The target was a DUF4878 domain-containing protein from Bacillales, possibly a single domain of it: MKRLVTVLLGTIWLAGCGSSGPAVEELDRVPREVEEAIETEHSLQMIDNGTASYLVFRTYLSVKPEFETRGSTLIIDLKEAPPKSDQIKTHVYKVETDWKLDTIETRINGEPAPFAVITSI

The starting binder was a 125-residue nanobody: DVQLVESGGGLVNPGGSLRLSCAASGRTFRIYSMGWFRQAPGKEREFVVAIFRSGRTKDAVSLEGRFTISRDNAKNTVYLQINSLRPEDTAVYYCASLEIRFVPPELDESNFNYWGQGTLVTVSS

Here is the predicted structure of the unmutated complex.
Amino acid sequence: MKRLVTVLLGTIWLAGCGSSGPAVEELDRVPREVEEAIETEHSLQMIDNGTASYLVFRTYLSVKPEFETRGSTLIIDLKEAPPKSDQIKTHVYKVETDWKLDTIETRINGEPAPFAVITSI
Amino acid sequence: DVQLVESGGGLVNPGGSLRLSCAASGRTFRIYSMGWFRQAPGKEREFVVAIFRSGRTKDAVSLEGRFTISRDNAKNTVYLQINSLRPEDTAVYYCASLEIRFVPPELDESNFNYWGQGTLVTVSS
């Protein structure tokens, strides 16, 4: 009974966390203005349209993003994994945070990876 | 889209202080961060200090805390207070702004969207 209650409380608190923390959501449909700003010669790009930030990662592999906060920094680690595609994939993530976060650090497979380009549209 | 105008440069004695201003106009609601860079004669432009929308600041470690940035959002103006001026602080000082919500951990000039014309600070030797 206590083990079940502990698991349920943990689950309940995780569900409540979705209301206030940062969110990194992969988009199936990319806004046209964001899509038009993607520079396909770069593997890692940030696009900001004034209301949201979009992280663009191009790779042949599948990607599982992991993220955490440290102080005012959002750390996003892009974990590549099989299967490998015959064609390069363009992964687009919408990044949402509260106003207290002002810095983003990106990593690929745990290693720091700076943006090749940062675009304001 | 955004215009930045620096002022307050001039000739100053060693050990003196100077306050630079940078007034922003245009689409200022899109400015998230502002910063100062400088370029000494014969050198590359280097980062001095920035202030983020959150109010947090970041300065170049080599400047020993002599440079303080502040921001007046009501006036769309950022200030650079320079204390204990030295001859090696002689440079053209540039104001710059960022329209993106997030900044990378290490800022350099390629991160900034808009730039002022610069204001010359000369410290007599």

The site comprised target strand residues including D48, S53, T103 to E105 and I118 to S120, plus loops at G50, T51, S72 and T97 to D102. The binder's CDR3 paired backbones with target D102 and I104, CDR2 gathered around D102, and CDR1 reached G50 and S120. Numbering is sequential along each chain, not by an antibody scheme. All structures and binding effects here are computed; no binder was made or measured.

The first mutant, R30T with V103E, scored far below the starting design and had no reliable pose. Binder R30 had hydrogen-bonded to target S120 and the I121 backbone, while binder V103 had paired with the target backbone. Threonine may have been too short, or glutamate unwelcome near acidic target D102.

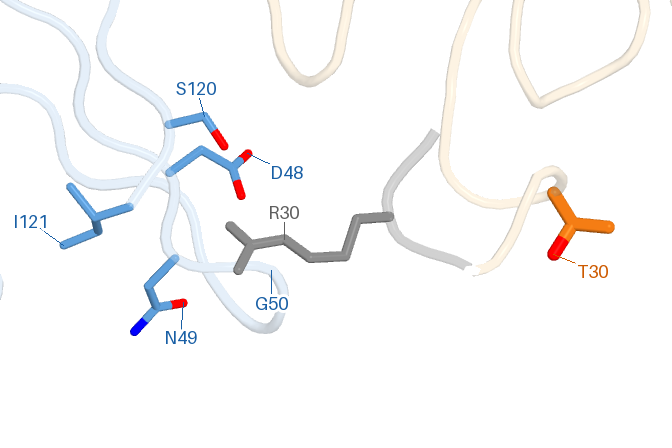
R30T laid onto the earlier pose near target G50, S120 and I121, with the old side chain gray, the new one orange and target residues blue. Only one of the repeated predictions is pictured each time, with dashes for its possible hydrogen bonds; some don't hold up in repeat predictions, and the text doesn't count them.

With Y32W and F52S, computed binding went down sharply, and the placement became uncertain. Binder Y32 had hydrogen-bonded to the target G50 backbone, and binder F52 had rested against target D102. Extra bulk at the first position or lost aromatic surface at the second could have been responsible.

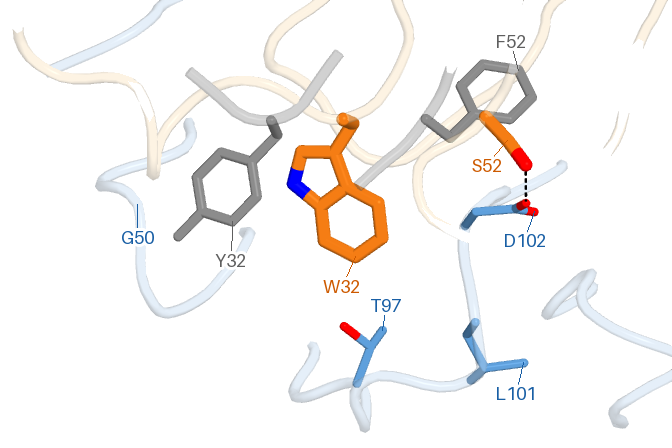
Y32W and F52S with target G50, T97, L101 and D102.

R56G plus P104A was predicted to be damaging. Binder R56 had formed a salt bridge to target D102 and hydrogen bonds to S72 and T103, none of which a glycine side chain can supply. Binder P104 had lain against target I118 and probably stiffened CDR3. No dependable pose emerged to show which mattered more.

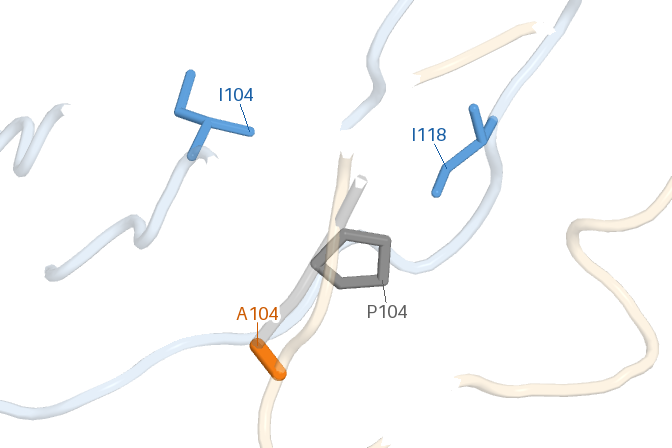
P104A superposed on the earlier pose, beside target I104 and I118.

Combining E99R and V103I gave a predicted loss, again without a trustworthy pose. Binder E99 had hydrogen-bonded to target S120, and arginine reversed its charge. Isoleucine kept valine's branching but added bulk beside target T103. Their effects could not be separated.

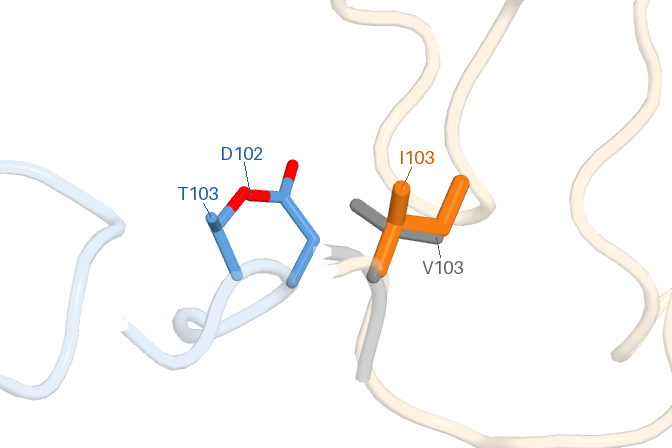
V103I next to target D102 and T103.

Y32F alone improved the modelled interface and became the working design. Removing the hydroxyl traded a hydrogen bond to the target G50 backbone for packing against that residue. Glycine leaves its backbone exposed, which may suit a plain ring better than a polar tip.

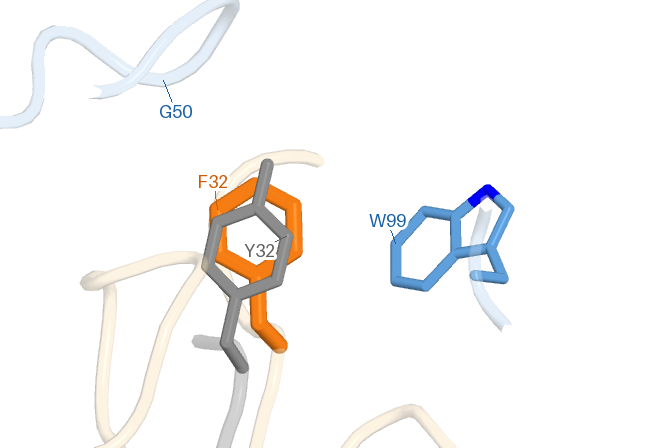
Y32F with target G50 and W99.

The mutant carrying F32S and S54F scored far below the working design and could not be placed with confidence. It removed the ring lying on target G50 and put another where binder S54 had touched target K100 and hydrogen-bonded to D102. Phenylalanine cannot make that bond and may have crowded the loop.

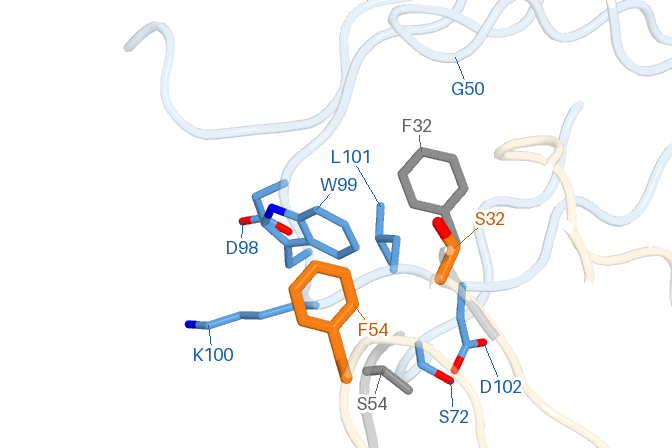
S54F and F32S overlaid on the earlier pose, with target G50 and D98 to D102.

R30A by itself produced a large predicted loss. The arginine had packed against target G50 and hydrogen-bonded to S120 and the I121 backbone, whereas alanine made no lasting contact. A new backbone hydrogen bond from binder E99 to target S120 evidently did not compensate.

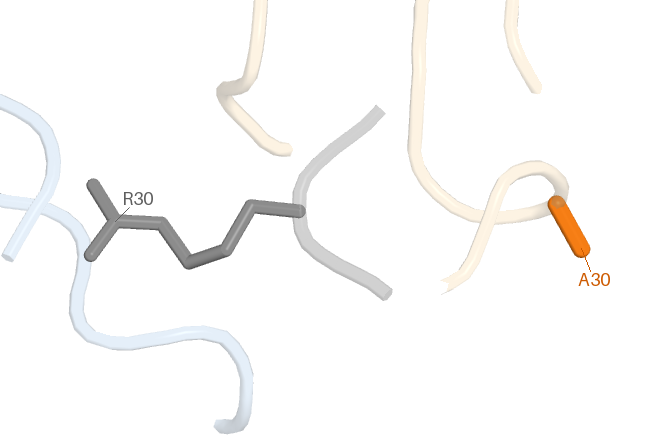
R30A with the old binder laid onto the new pose, where no target residue is close enough to draw.

Under R30I, computed binding also went down steeply. Isoleucine offered more nonpolar surface than alanine, yet it too held no steady contact with the target. Together, these mutants suggested that the position needed arginine's reach and hydrogen-bonding tip.

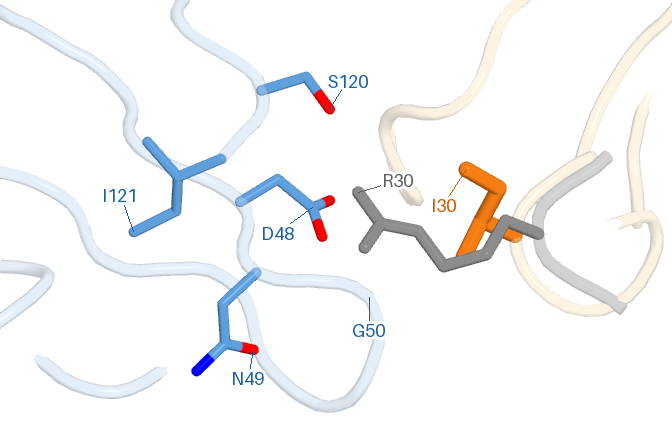
R30I with target D48, N49, G50, S120 and I121.

F102I with D108S was predicted to be advantageous, and both edits were carried forward. Binder F102 had touched target S53, V95, T97 and L101 through I104, while isoleucine kept only S53 and D102 through I104. Binder R101 gained packing on target G50 and lost its hydrogen bond to the T51 backbone. Position 108 had no stable contact before or after. The compact, branched side chain may have fitted better, but this mutant alone could not assign the credit.

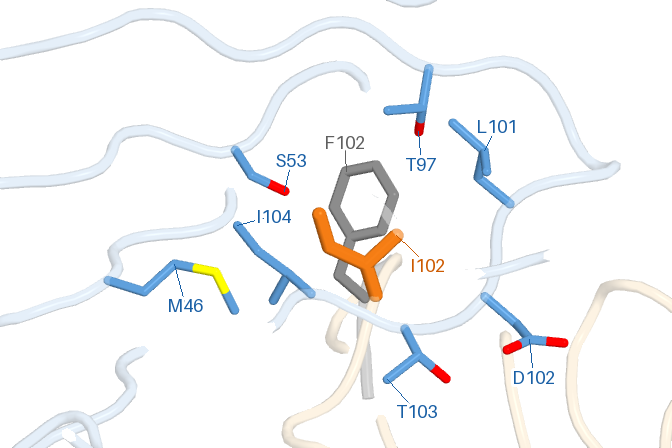
F102I among target M46, S53, T97 and L101 to I104.

After R101L, the modelled interface deteriorated badly. Leucine preserved the backbone hydrogen bond to target D48 and the packing on D48, G50, T51 and A52, but merely touched T97, to which arginine had hydrogen-bonded. Binder R53 and E99 also lost hydrogen bonds, to target T97 and S120 respectively. Packing alone apparently could not replace the polar tip, whose positive charge may also have suited the nearby D48.

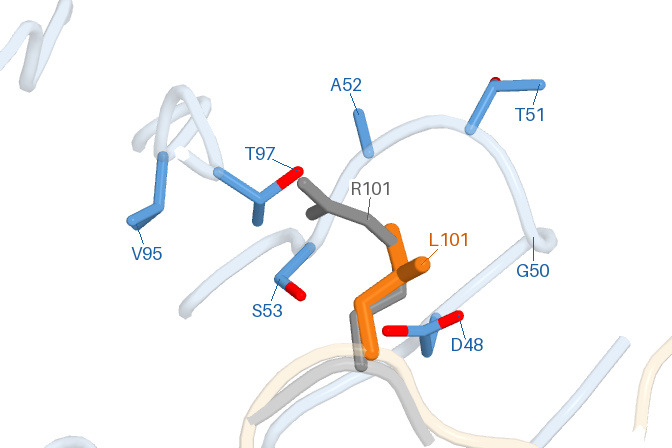
R101L with target D48, G50, T51, A52 and T97.

L98S together with N111L scored above the working design and replaced it. Binder position 98 had no persistent target contact in either form, and 111 only grazed target I118 in both, so their own contacts did not explain the gain. CDR2 shifted, however: binder F52, S54 and R56 gained packing on target T103, W99 and S72 respectively, while R53 lost its hydrogen bonds to the target's T97 to L101 stretch. An indirect effect on loop shape was plausible.

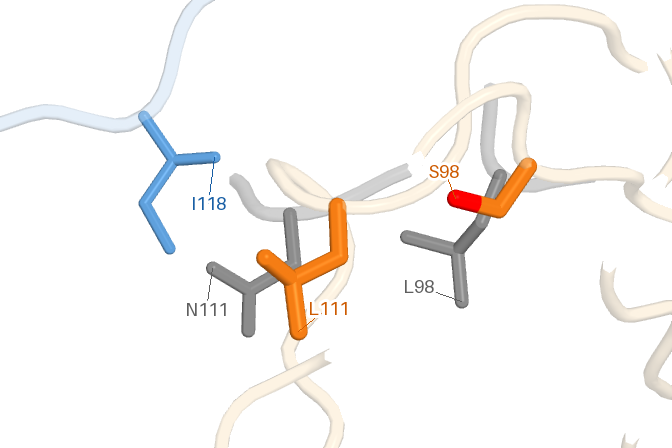
N111L and L98S with target I118.

I102L plus N113H was predicted to be tolerated, with no clear change, so the working design stayed. Leucine kept contact with target D102 and I104 and exchanged T103 for L101. Histidine packed on target S120 where asparagine had hydrogen-bonded to it. Both edits may have been neutral, or their effects may have cancelled.

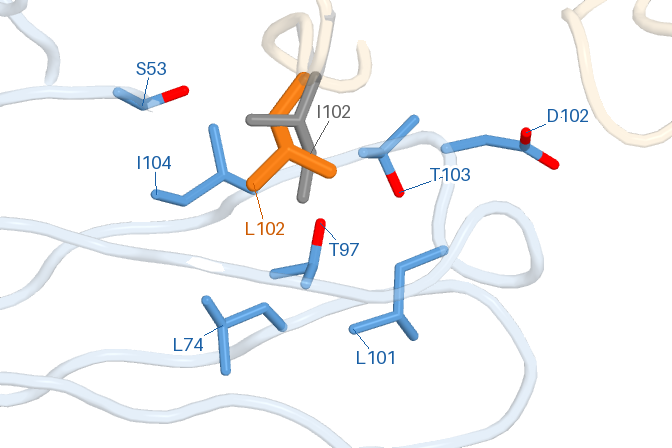
I102L among target S53, L74, T97 and L101 to I104.

For V103T with P105A, computed binding went far down. Threonine retained the backbone pairing with target D102 and I104, but alanine lost proline's packing on target E105 and only brushed T103 and I104. CDR2 also lost packing on target W99 and S72. Added polarity or a looser CDR3 could have been at fault; the backbone bonds were apparently not enough.

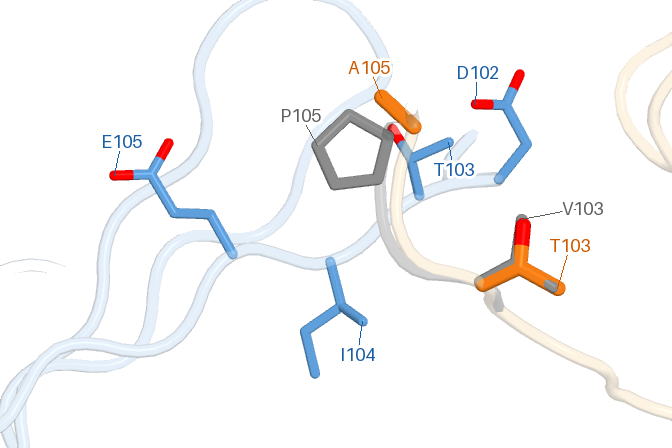
V103T and P105A along target D102 to E105.

The reversion I102F was predicted to be severely damaging. Phenylalanine regained its wider reach to target S53, V95, T97 and L101, yet binder F52, R53 and E99 lost packing on target T103, W99 and S120 respectively. This single edit showed that isoleucine was favored in this background despite touching fewer residues, perhaps because the ring kept neighboring residues from settling.

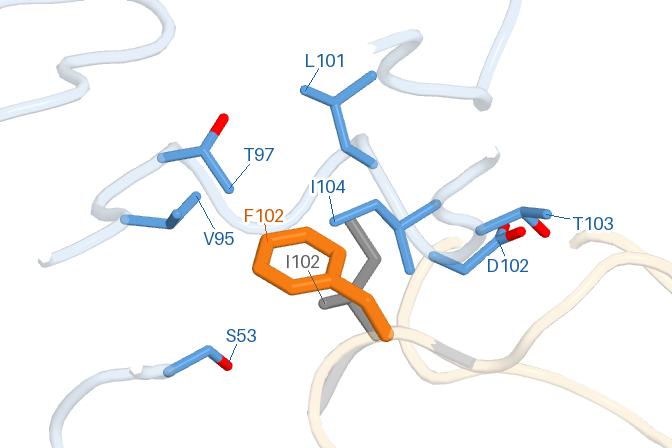
I102F among target S53, V95, T97 and L101 to I104.

R53W with S54G brought a predicted loss. Both original residues had packed on target W99, and serine had also hydrogen-bonded to target D102. Tryptophan found no consistent contact, while glycine scarcely reached W99 and lost the hydrogen bond. Either edit could have loosened CDR2's hold.

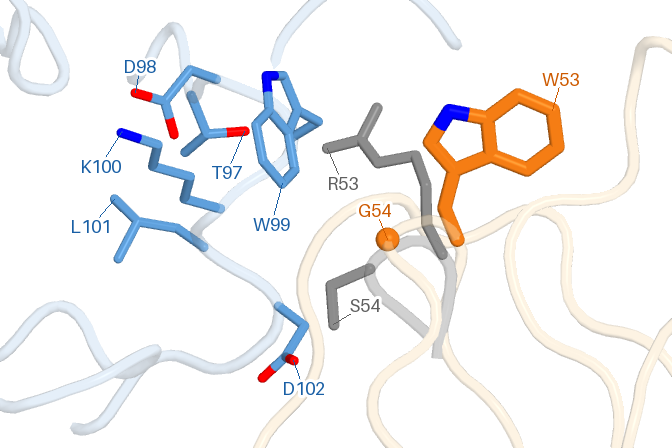
R53W and S54G beside target T97 to D102, including W99.

The best design overall carried Y32F, L98S, F102I, D108S and N111L. It scored far above the start, with a confidently predicted interface: DVQLVESGGGLVNPGGSLRLSCAASGRTFRIFSMGWFRQAPGKEREFVVAIFRSGRTKDAVSLEGRFTISRDNAKNTVYLQINSLRPEDTAVYYCASSEIRIVPPELSESLFNYWGQGTLVTVSS

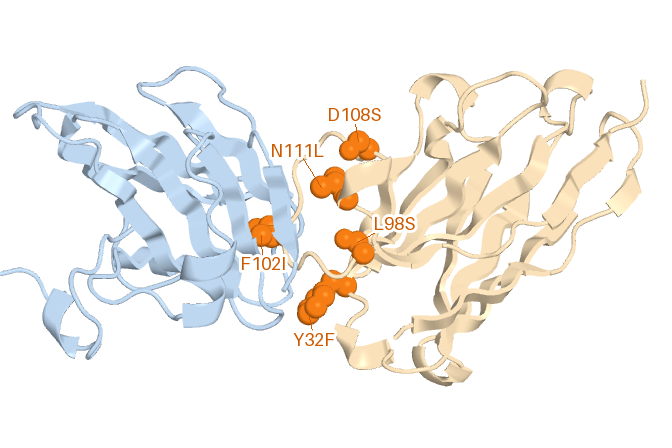
The final complex, with the target pale blue, the binder pale orange and side chains that differ from the start as orange spheres.

For this target, the predictions favored a CDR3 with arginine at 101, reaching target D48 and T97, and a medium aliphatic residue at 102, against target D102 to I104. Binder V103 supplied backbone pairing, I100 and P104 covered target I118, P105 met E105, and E99 and N113 hydrogen-bonded to S120. In CDR1, the models preferred phenylalanine at 32 over target G50, and arginine at 30, although that arginine was not among the final model's contacts. In CDR2, the best design kept F52, S54 and R56 around target D102, with R53 on W99.

The clearest things to avoid, on these predictions, were alanine or isoleucine at binder position 30, leucine at 101 and phenylalanine at 102. Replacing V103, the CDR3 prolines or the CDR2 contact residues also lowered computed binding, but only paired edits tested those positions, so their individual requirements remained less certain.